# Substitutions in a minibinder against a DUF234 domain-containing protein

The target was a DUF234 domain-containing protein from Thermococcaceae.

Target sequence: MINDNYFAFWFRYVLPNKVYLEAGLAEDVWERSKDDFNIYLGLIFEKLVRNPEVFLRLTGFHFTKLGRWWRRGEEVNVLALNEREKKALLIEVKWKELSKREAKGILRDLGRKAELVGLDSWKRFYGVVAKKIDDMEELREEGWLAWDLRDFEGLAH

Starting minibinder: MTEEEQLYERHAATVEMILEAMRRLGLPVDDELVAFLYDVLFEAVDPPRRRKQAEANGGFYVRWIVDDDGRPRRVTPEDMRRMR

The two are predicted to dock like this:
């Protein structure tokens, strides 16, 4: 379980990608490494959203099982089941800025993947988590679940 | 070298660059942080046997369950056997 000190440190310094610039790394070293660094940060971001303390505080979804789903080349980054209520929450996690159009595309694709998971008899919810989501309030008004880094700031204390 | 070994080496280099940058900034680097950063790496390099286990469970790789006291806990190998 990630303690609050790691959380605050991670969100303030490491996740915003400011540490390398302030550490004074040579420009050519940074240019060669930044893509791999961003990939790795995306993996951290997924792990944080799959952490039960973070997940519960972010989503309010009370689960009996929480994990990831992968089958035959298809993946859902976060799959949460409440088996007592027959409710499922599927979340895609992207360490990037998303337009509203990109976010809706991801959300619709989760609907397709829910059929592959076999959740036809379940009440299903679809969410996207990203670094930033343009027009996020419009997505929420349309009934989609959406979160970005602004929603994480209250979790770090 | 396999694709997963190449991925591991790339991410291990990234972990070491993060640690070096933190040291240059005078930021605390303790054993808990190092373990967290490498655990992210171990989870990211998903070996074929973890994928086979998920496939046998309908593709769902369960990491956390809620037990009788209502608190989340990490799935154990015994839990995996009971899910089948």
């Amino acid at each position: 379980m990630i303690n609050d000190n790691y959380f605050a440190f991670w969100f303030r310094y490491v996740l915003p990608n400011k540490v390398y610039l302030e550490a004074g790394l040579a420009e050519d070293v940074w240019e060669r490494s930044k893509d791999d660094f961003n990939i790795y940060l995306g993996l951290i971001f997924e792990k944080l959203v799959r952490n039960p303390e973070v997940f519960l505080r972010l989503t309010g979804f009370h689960f009996t099982k929480l994990g990831r789903w992968w089958r035959r080349g298809e993946e859902v980054n976060v799959l949460a089941l409440n088996e007592r209520e027959k409710k499922a929450l599927l979340i895609e996690v992207k360490w990037k800025e998303l337009s509203k159009r990109e976010a809706k595309g991801i959300l619709r694709d989760l609907g397709r993947k829910a059929e592959l998971v076999g959740l036809d008899s379940w009440k299903r919810f679809y969410g996207v988590v990203a670094k930033k989501i343009d027009d996020m309030e419009e997505l929420r008004e349309e009934g989609w679940l959406a979160w970005d880094l602004r929603d994480f700031e209250g979790l770090a204390h | 070298m396999t694709e997963e070994e190449q991925l591991y080496e790339r991410h291990a280099a990234t972990v070491e660059m993060i640690l070096e940058a933190m040291r240059r900034l005078g930021l605390p680097v303790d054993d808990e942080l190092v373990a967290f950063l490498y655990d992210v790496l171990f989870e990211a390099v998903d070996p074929p046997r973890r994928r086979k286990q998920a496939e046998a469970n309908g593709g769902f790789y369960v990491r956390w369950i809620v037990d009788d006291d209502g608190r989340p806990r990490r799935v154990t190998p015994e839990d995996m056997r009971r899910m089948r």

Every structure and binding outcome below was computed rather than measured.

## The helical face and the strand edge

The first mutant carried T14I in the binder's first helix, where threonine lay against target F37 and Y40. In silico, its affinity was on par with the starting design, which remained the working design. Isoleucine kept both contacts and reached target D36, but binder M17 left target S33, possibly offsetting any benefit.

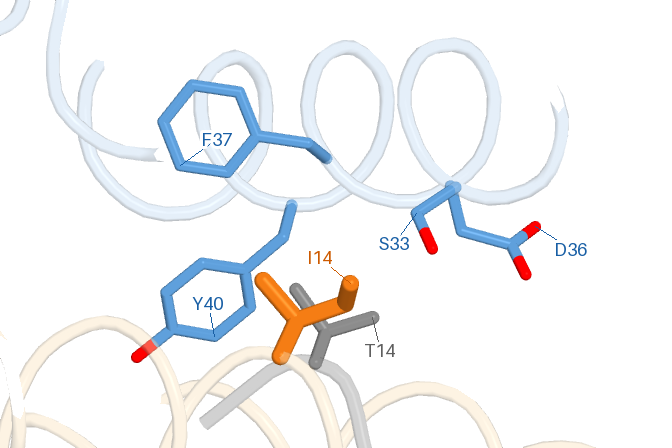
T14I beside target S33, D36, F37 and Y40, with the old side chain gray, the new one orange and target residues blue. The close-ups each come from a single predicted structure, whose polar contacts are dashed; only those that persist from model to model count as bonds in the text.

L33D and E55G altered the second helix, where leucine contacted target Y6 and glutamate formed a salt bridge with target R71. The predicted outcome was a large loss of affinity, and both were discarded. Aspartate only grazed target N3 and Y6, and glycine made no lasting contact. A charge beside an aromatic ring, the broken salt bridge or glycine's weakening of the helix could each have contributed.

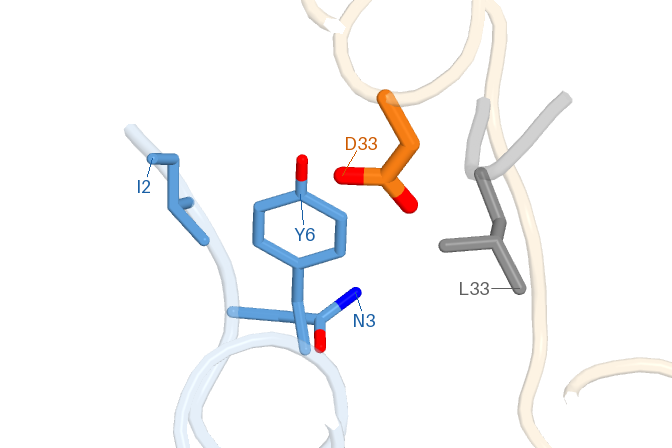
L33D near target I2, N3 and Y6, with the old binder superimposed on the new pose.

R24Y and L25N replaced an arginine touching target A23 and L25, and a leucine touching target E22 and A23. The pair was predicted to make binding no different and was not kept. Tyrosine retained target A23 while asparagine made only glancing contacts, suggesting a tolerant rim.

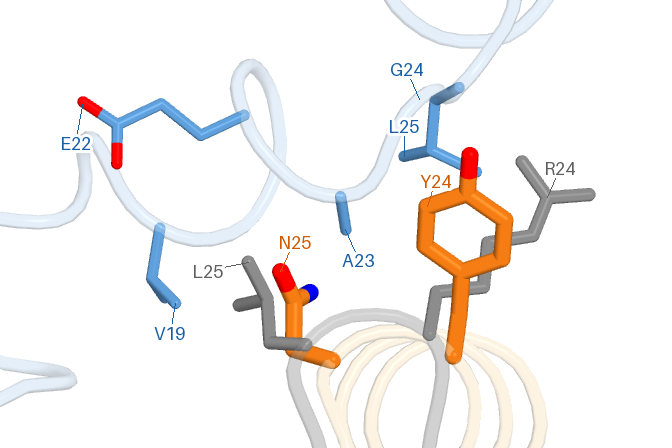
R24Y and L25N near target V19, E22, A23, G24 and L25.

The next mutant combined M22A, D39E, G59L and F60Y. Originally, methionine touched target F9, aspartate paired with target K47, glycine hydrogen-bonded to the target W70 backbone, and phenylalanine lay against target K65, L66, G67, L79 and L81. Its computed affinity declined, and it was dropped. The first three positions kept those interactions, with leucine adding target W69 and R71. Tyrosine exchanged target L66 for R68 and hydrogen-bonded to the target L79 backbone. Its hydroxyl may have suited this leucine-rich site poorly, but no substitution was isolated.

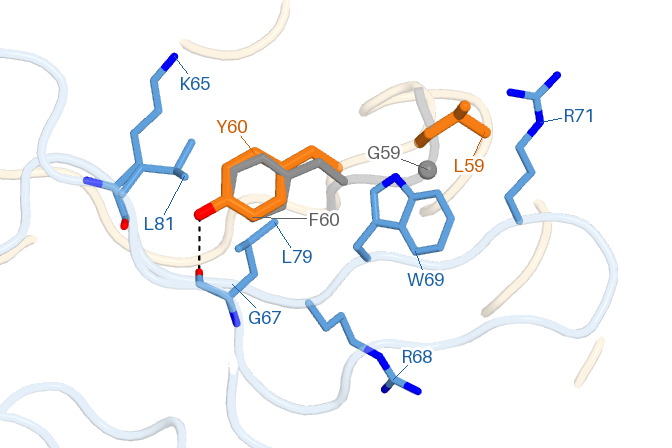
G59L and F60Y among target K65, G67, R68, W69, R71, L79 and L81.

R51K changed an arginine resting on target W70. No change in affinity was predicted, and the working design stood. Lysine made the same contact, probably because either long, cationic side chain can lie along an indole ring.

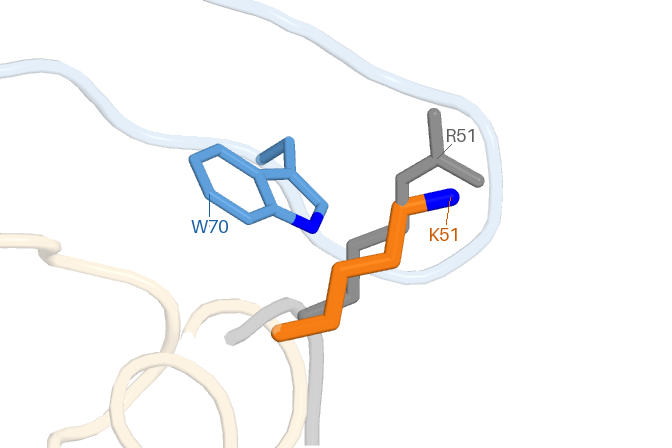
R51K beside target W70.

H11Y, T14I, R50M and W64Y were introduced together. Histidine had touched target I39 and L43, threonine target F37 and Y40, and tryptophan target P52 and L66, while arginine had no stable partner. The set was predicted to strengthen binding and became the working design. Both tyrosines preserved their predecessors' contacts, isoleucine again added target D36, and methionine reached target R68 and W70. That new nonpolar contact was a plausible contributor, though credit could not be assigned. T14I alone had been neutral.

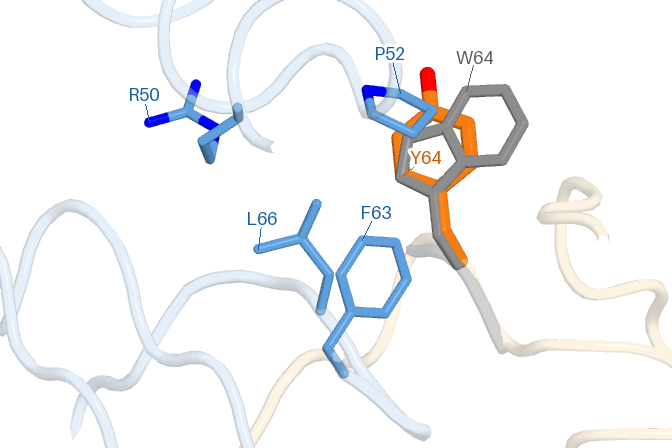
W64Y with target R50, P52, F63 and L66.

R10N, L25W, A54N and Y64I replaced residues that respectively formed a salt bridge with target D36 and touched target A23, W70, and P52 with L66. In silico, affinity fell below that of the working design, which was retained. N10 offered only a hydrogen bond, W25 and N54 had no persistent partners, and I64 added target F63 as binder P72 lost it. Any of these lost interactions might have mattered.

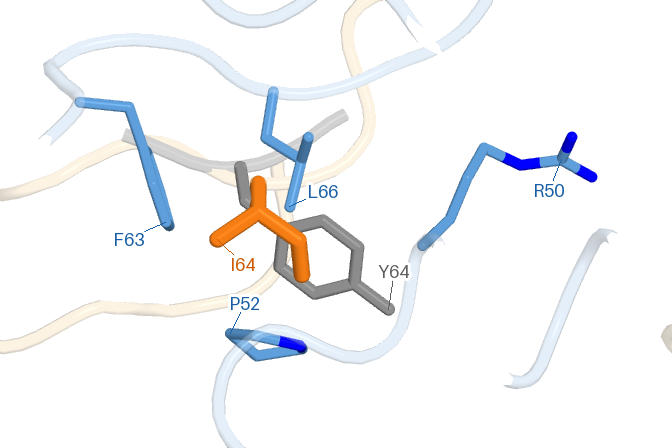
Y64I with target R50, P52, F63 and L66.

E32Q and I65V changed residues that only brushed the target, at Y6 and at T64 and K65 respectively. The predicted outcome was unchanged affinity, and neither was adopted. Both replacements stayed peripheral, so these positions probably contributed little.

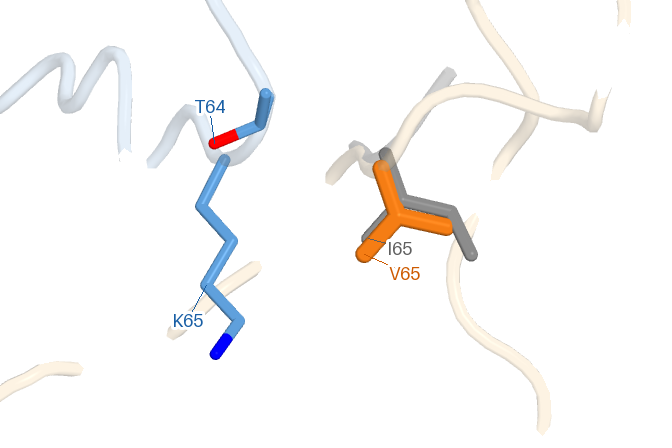
I65V near target T64 and K65.

## Around target W70 and the nonpolar patches

P47M replaced a second-helix proline with no consistent target contact. It was predicted to make binding stronger and was carried forward. Methionine reached target W70, the only contact that changed. Its flexible, nonpolar side chain probably covered more of the indole, and removing proline may also have steadied the helix.

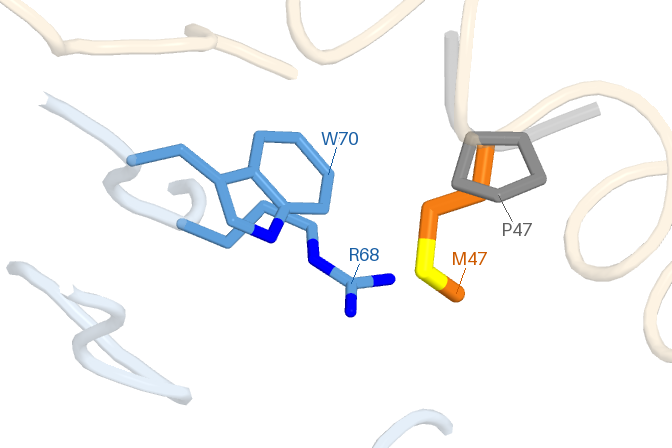
P47M near target R68 and W70.

L33V and F60M altered a leucine now touching target Y6 and W10, and the phenylalanine against target K65, L66, G67, L79 and L81. Computed affinity improved, and both entered the working design. Valine settled against target F9 and W10, binder F36 gained target W10, and binder L41 gained target Y40. Methionine kept all of phenylalanine's partners except target G67. Smaller or more flexible nonpolar side chains may have let the surfaces fit better, although their effects were not separated.

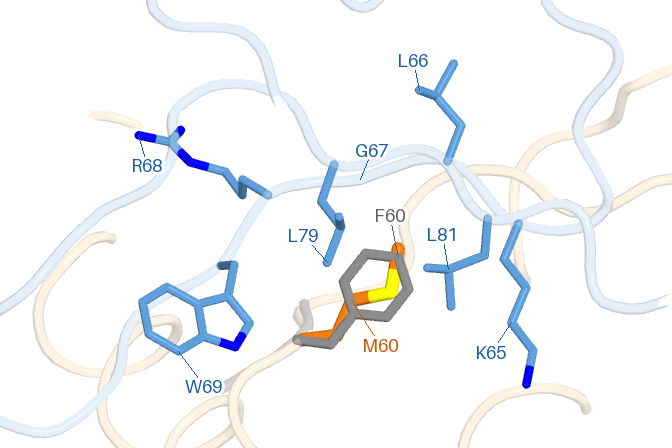
F60M among target K65, L66, G67, R68, W69, L79 and L81.

R24L and V62S removed an arginine that touched target A23 and hydrogen-bonded to the target G24 backbone, and a valine against target K65. A loss of affinity was predicted, and the pair was rejected. Both new residues merely skimmed the target. The lost hydrogen bond or reduced packing may have been responsible, though R24Y had been tolerated in an earlier background.

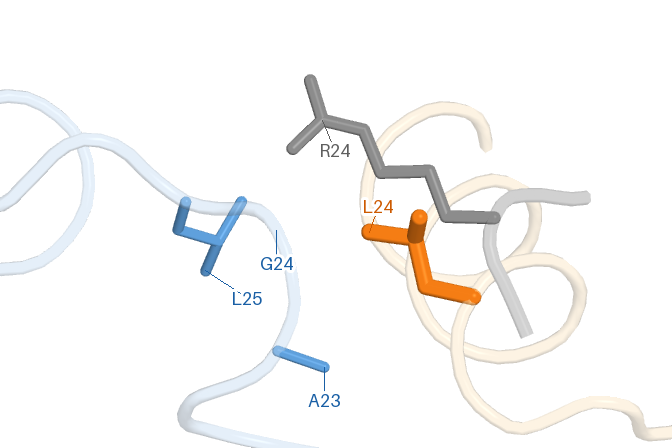
R24L near target A23, G24 and L25.

A54V enlarged an alanine lying against target W70. It was predicted to weaken binding, so alanine stayed. Valine still touched the ring, but binder M50 lost it and binder M60 lost target K65. Space here was probably tight, consistent with the earlier decline of the mutant containing A54N.

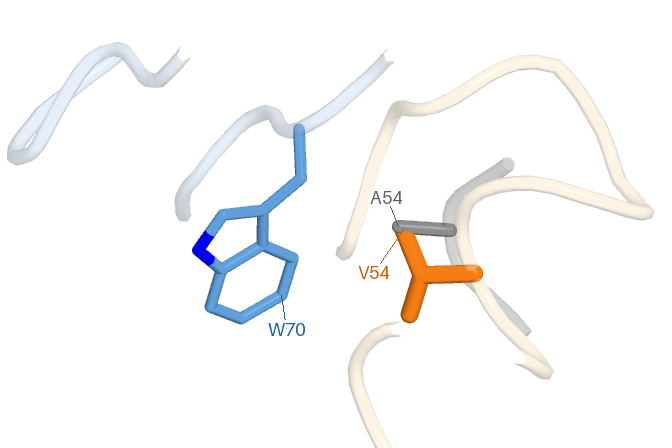
A54V beside target W70.

## The connecting loop, second helix and paired strand

One mutant combined L27A, V40L, E55A and Y64I. The original residues touched, in order, target Y13; Y40, L43, I44 and K47; R71; and P52 and L66. In silico, affinity declined sharply, and the mutant was set aside. A27 shifted to target F9, L40 kept valine's partners, A55 lost target R71, and I64 added target F63. Binder V33 also left target F9 and W10, and binder I18 left target Y20, suggesting that the helices sat less well. No single cause was isolated.

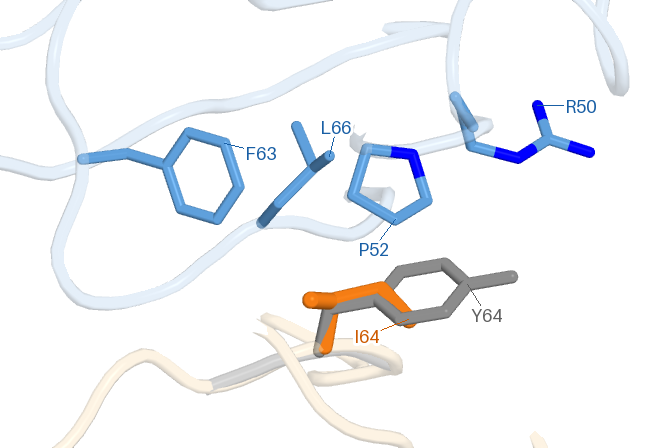
Y64I in the four-substitution mutant, with target R50, P52, F63 and L66.

R51K and V62P changed the residues against target W70 and K65, respectively. The prediction was for similar affinity, and the working design was unchanged. Lysine retained its contact, while proline barely reached the target, and binder G58, Y61 and R63 regained contacts along the target strand. These may have compensated, so losing valine's packing need not in itself explain the earlier decline with V62S.

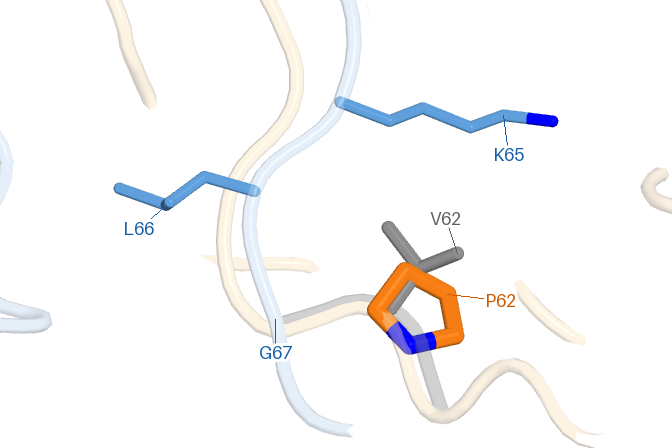
V62P near target K65, L66 and G67.

L27Y, M50Y, R51K and Y64M replaced a leucine on target Y13, two residues on target W70, and the tyrosine on target P52 and L66. Together they were predicted to make binding much weaker and were not kept. All retained their partners, with Y27 adding target F9 and M64 adding target F63. However, binder I18 and A21 lost target Y20, and binder V33 lost target F9. The new rings may have displaced the helices, or position 64 may have needed its own ring. R51K, neutral before, was the least likely cause.

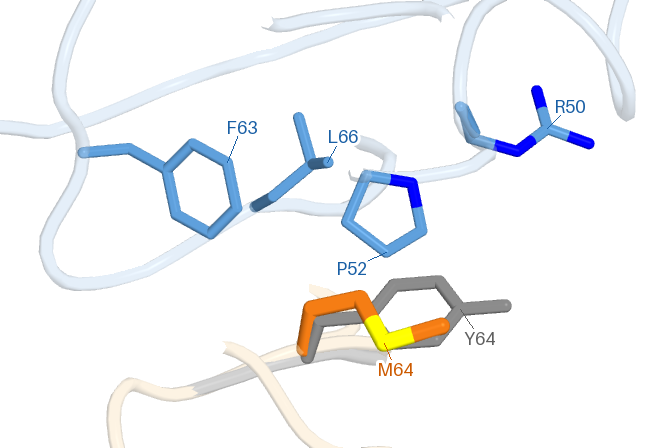
Y64M with target R50, P52, F63 and L66.

## The resulting interface

The best design carried H11Y, T14I, L33V, P47M, R50M, F60M and W64Y. It had a confidently modelled interface and was predicted to bind far better than the starting design.

Final sequence: MTEEEQLYERYAAIVEMILEAMRRLGLPVDDEVVAFLYDVLFEAVDMPRMRKQAEANGGMYVRYIVDDDGRPRRVTPEDMRRMR

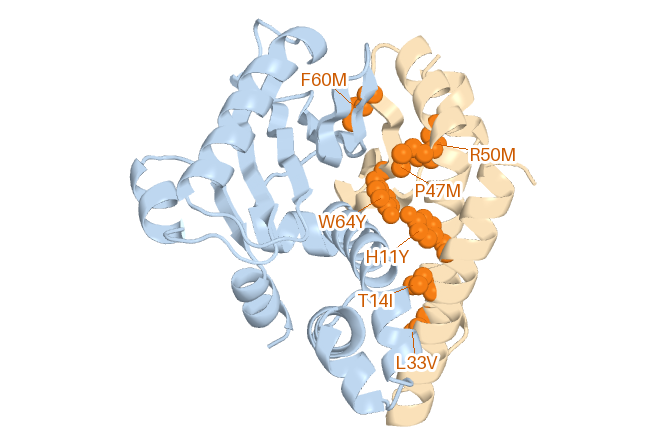
The final complex, with the target pale blue, the binder pale orange and side chains differing from the start as orange spheres.

The predictions favored broad nonpolar coverage of the target's helices. Binder Y11, I14, V15, I18, L37, V40 and L41 surrounded target Y40, while binder V33 and F36 met target W10. Salt bridges joined binder R10 to target D36, and binder D39 and E43 to target K47. Binder G59, Y61, R63, Y64 and V66 paired through their backbones with the target strand running from T64 to W70.

At target W70, the predictions favored methionine at binder position 47 and a small alanine at 54, the two preferences shown by single substitutions, and accepted arginine or lysine at 51. Evidence from combined mutants was less certain. It supported methionine at binder positions 50 and 60, a compact nonpolar residue at 33, glutamate at 55 and an aromatic ring at 64. The predictions argued against extra bulk at 54 and, more tentatively, against a charge at 33, tyrosine at 50 or 60, and replacing L27.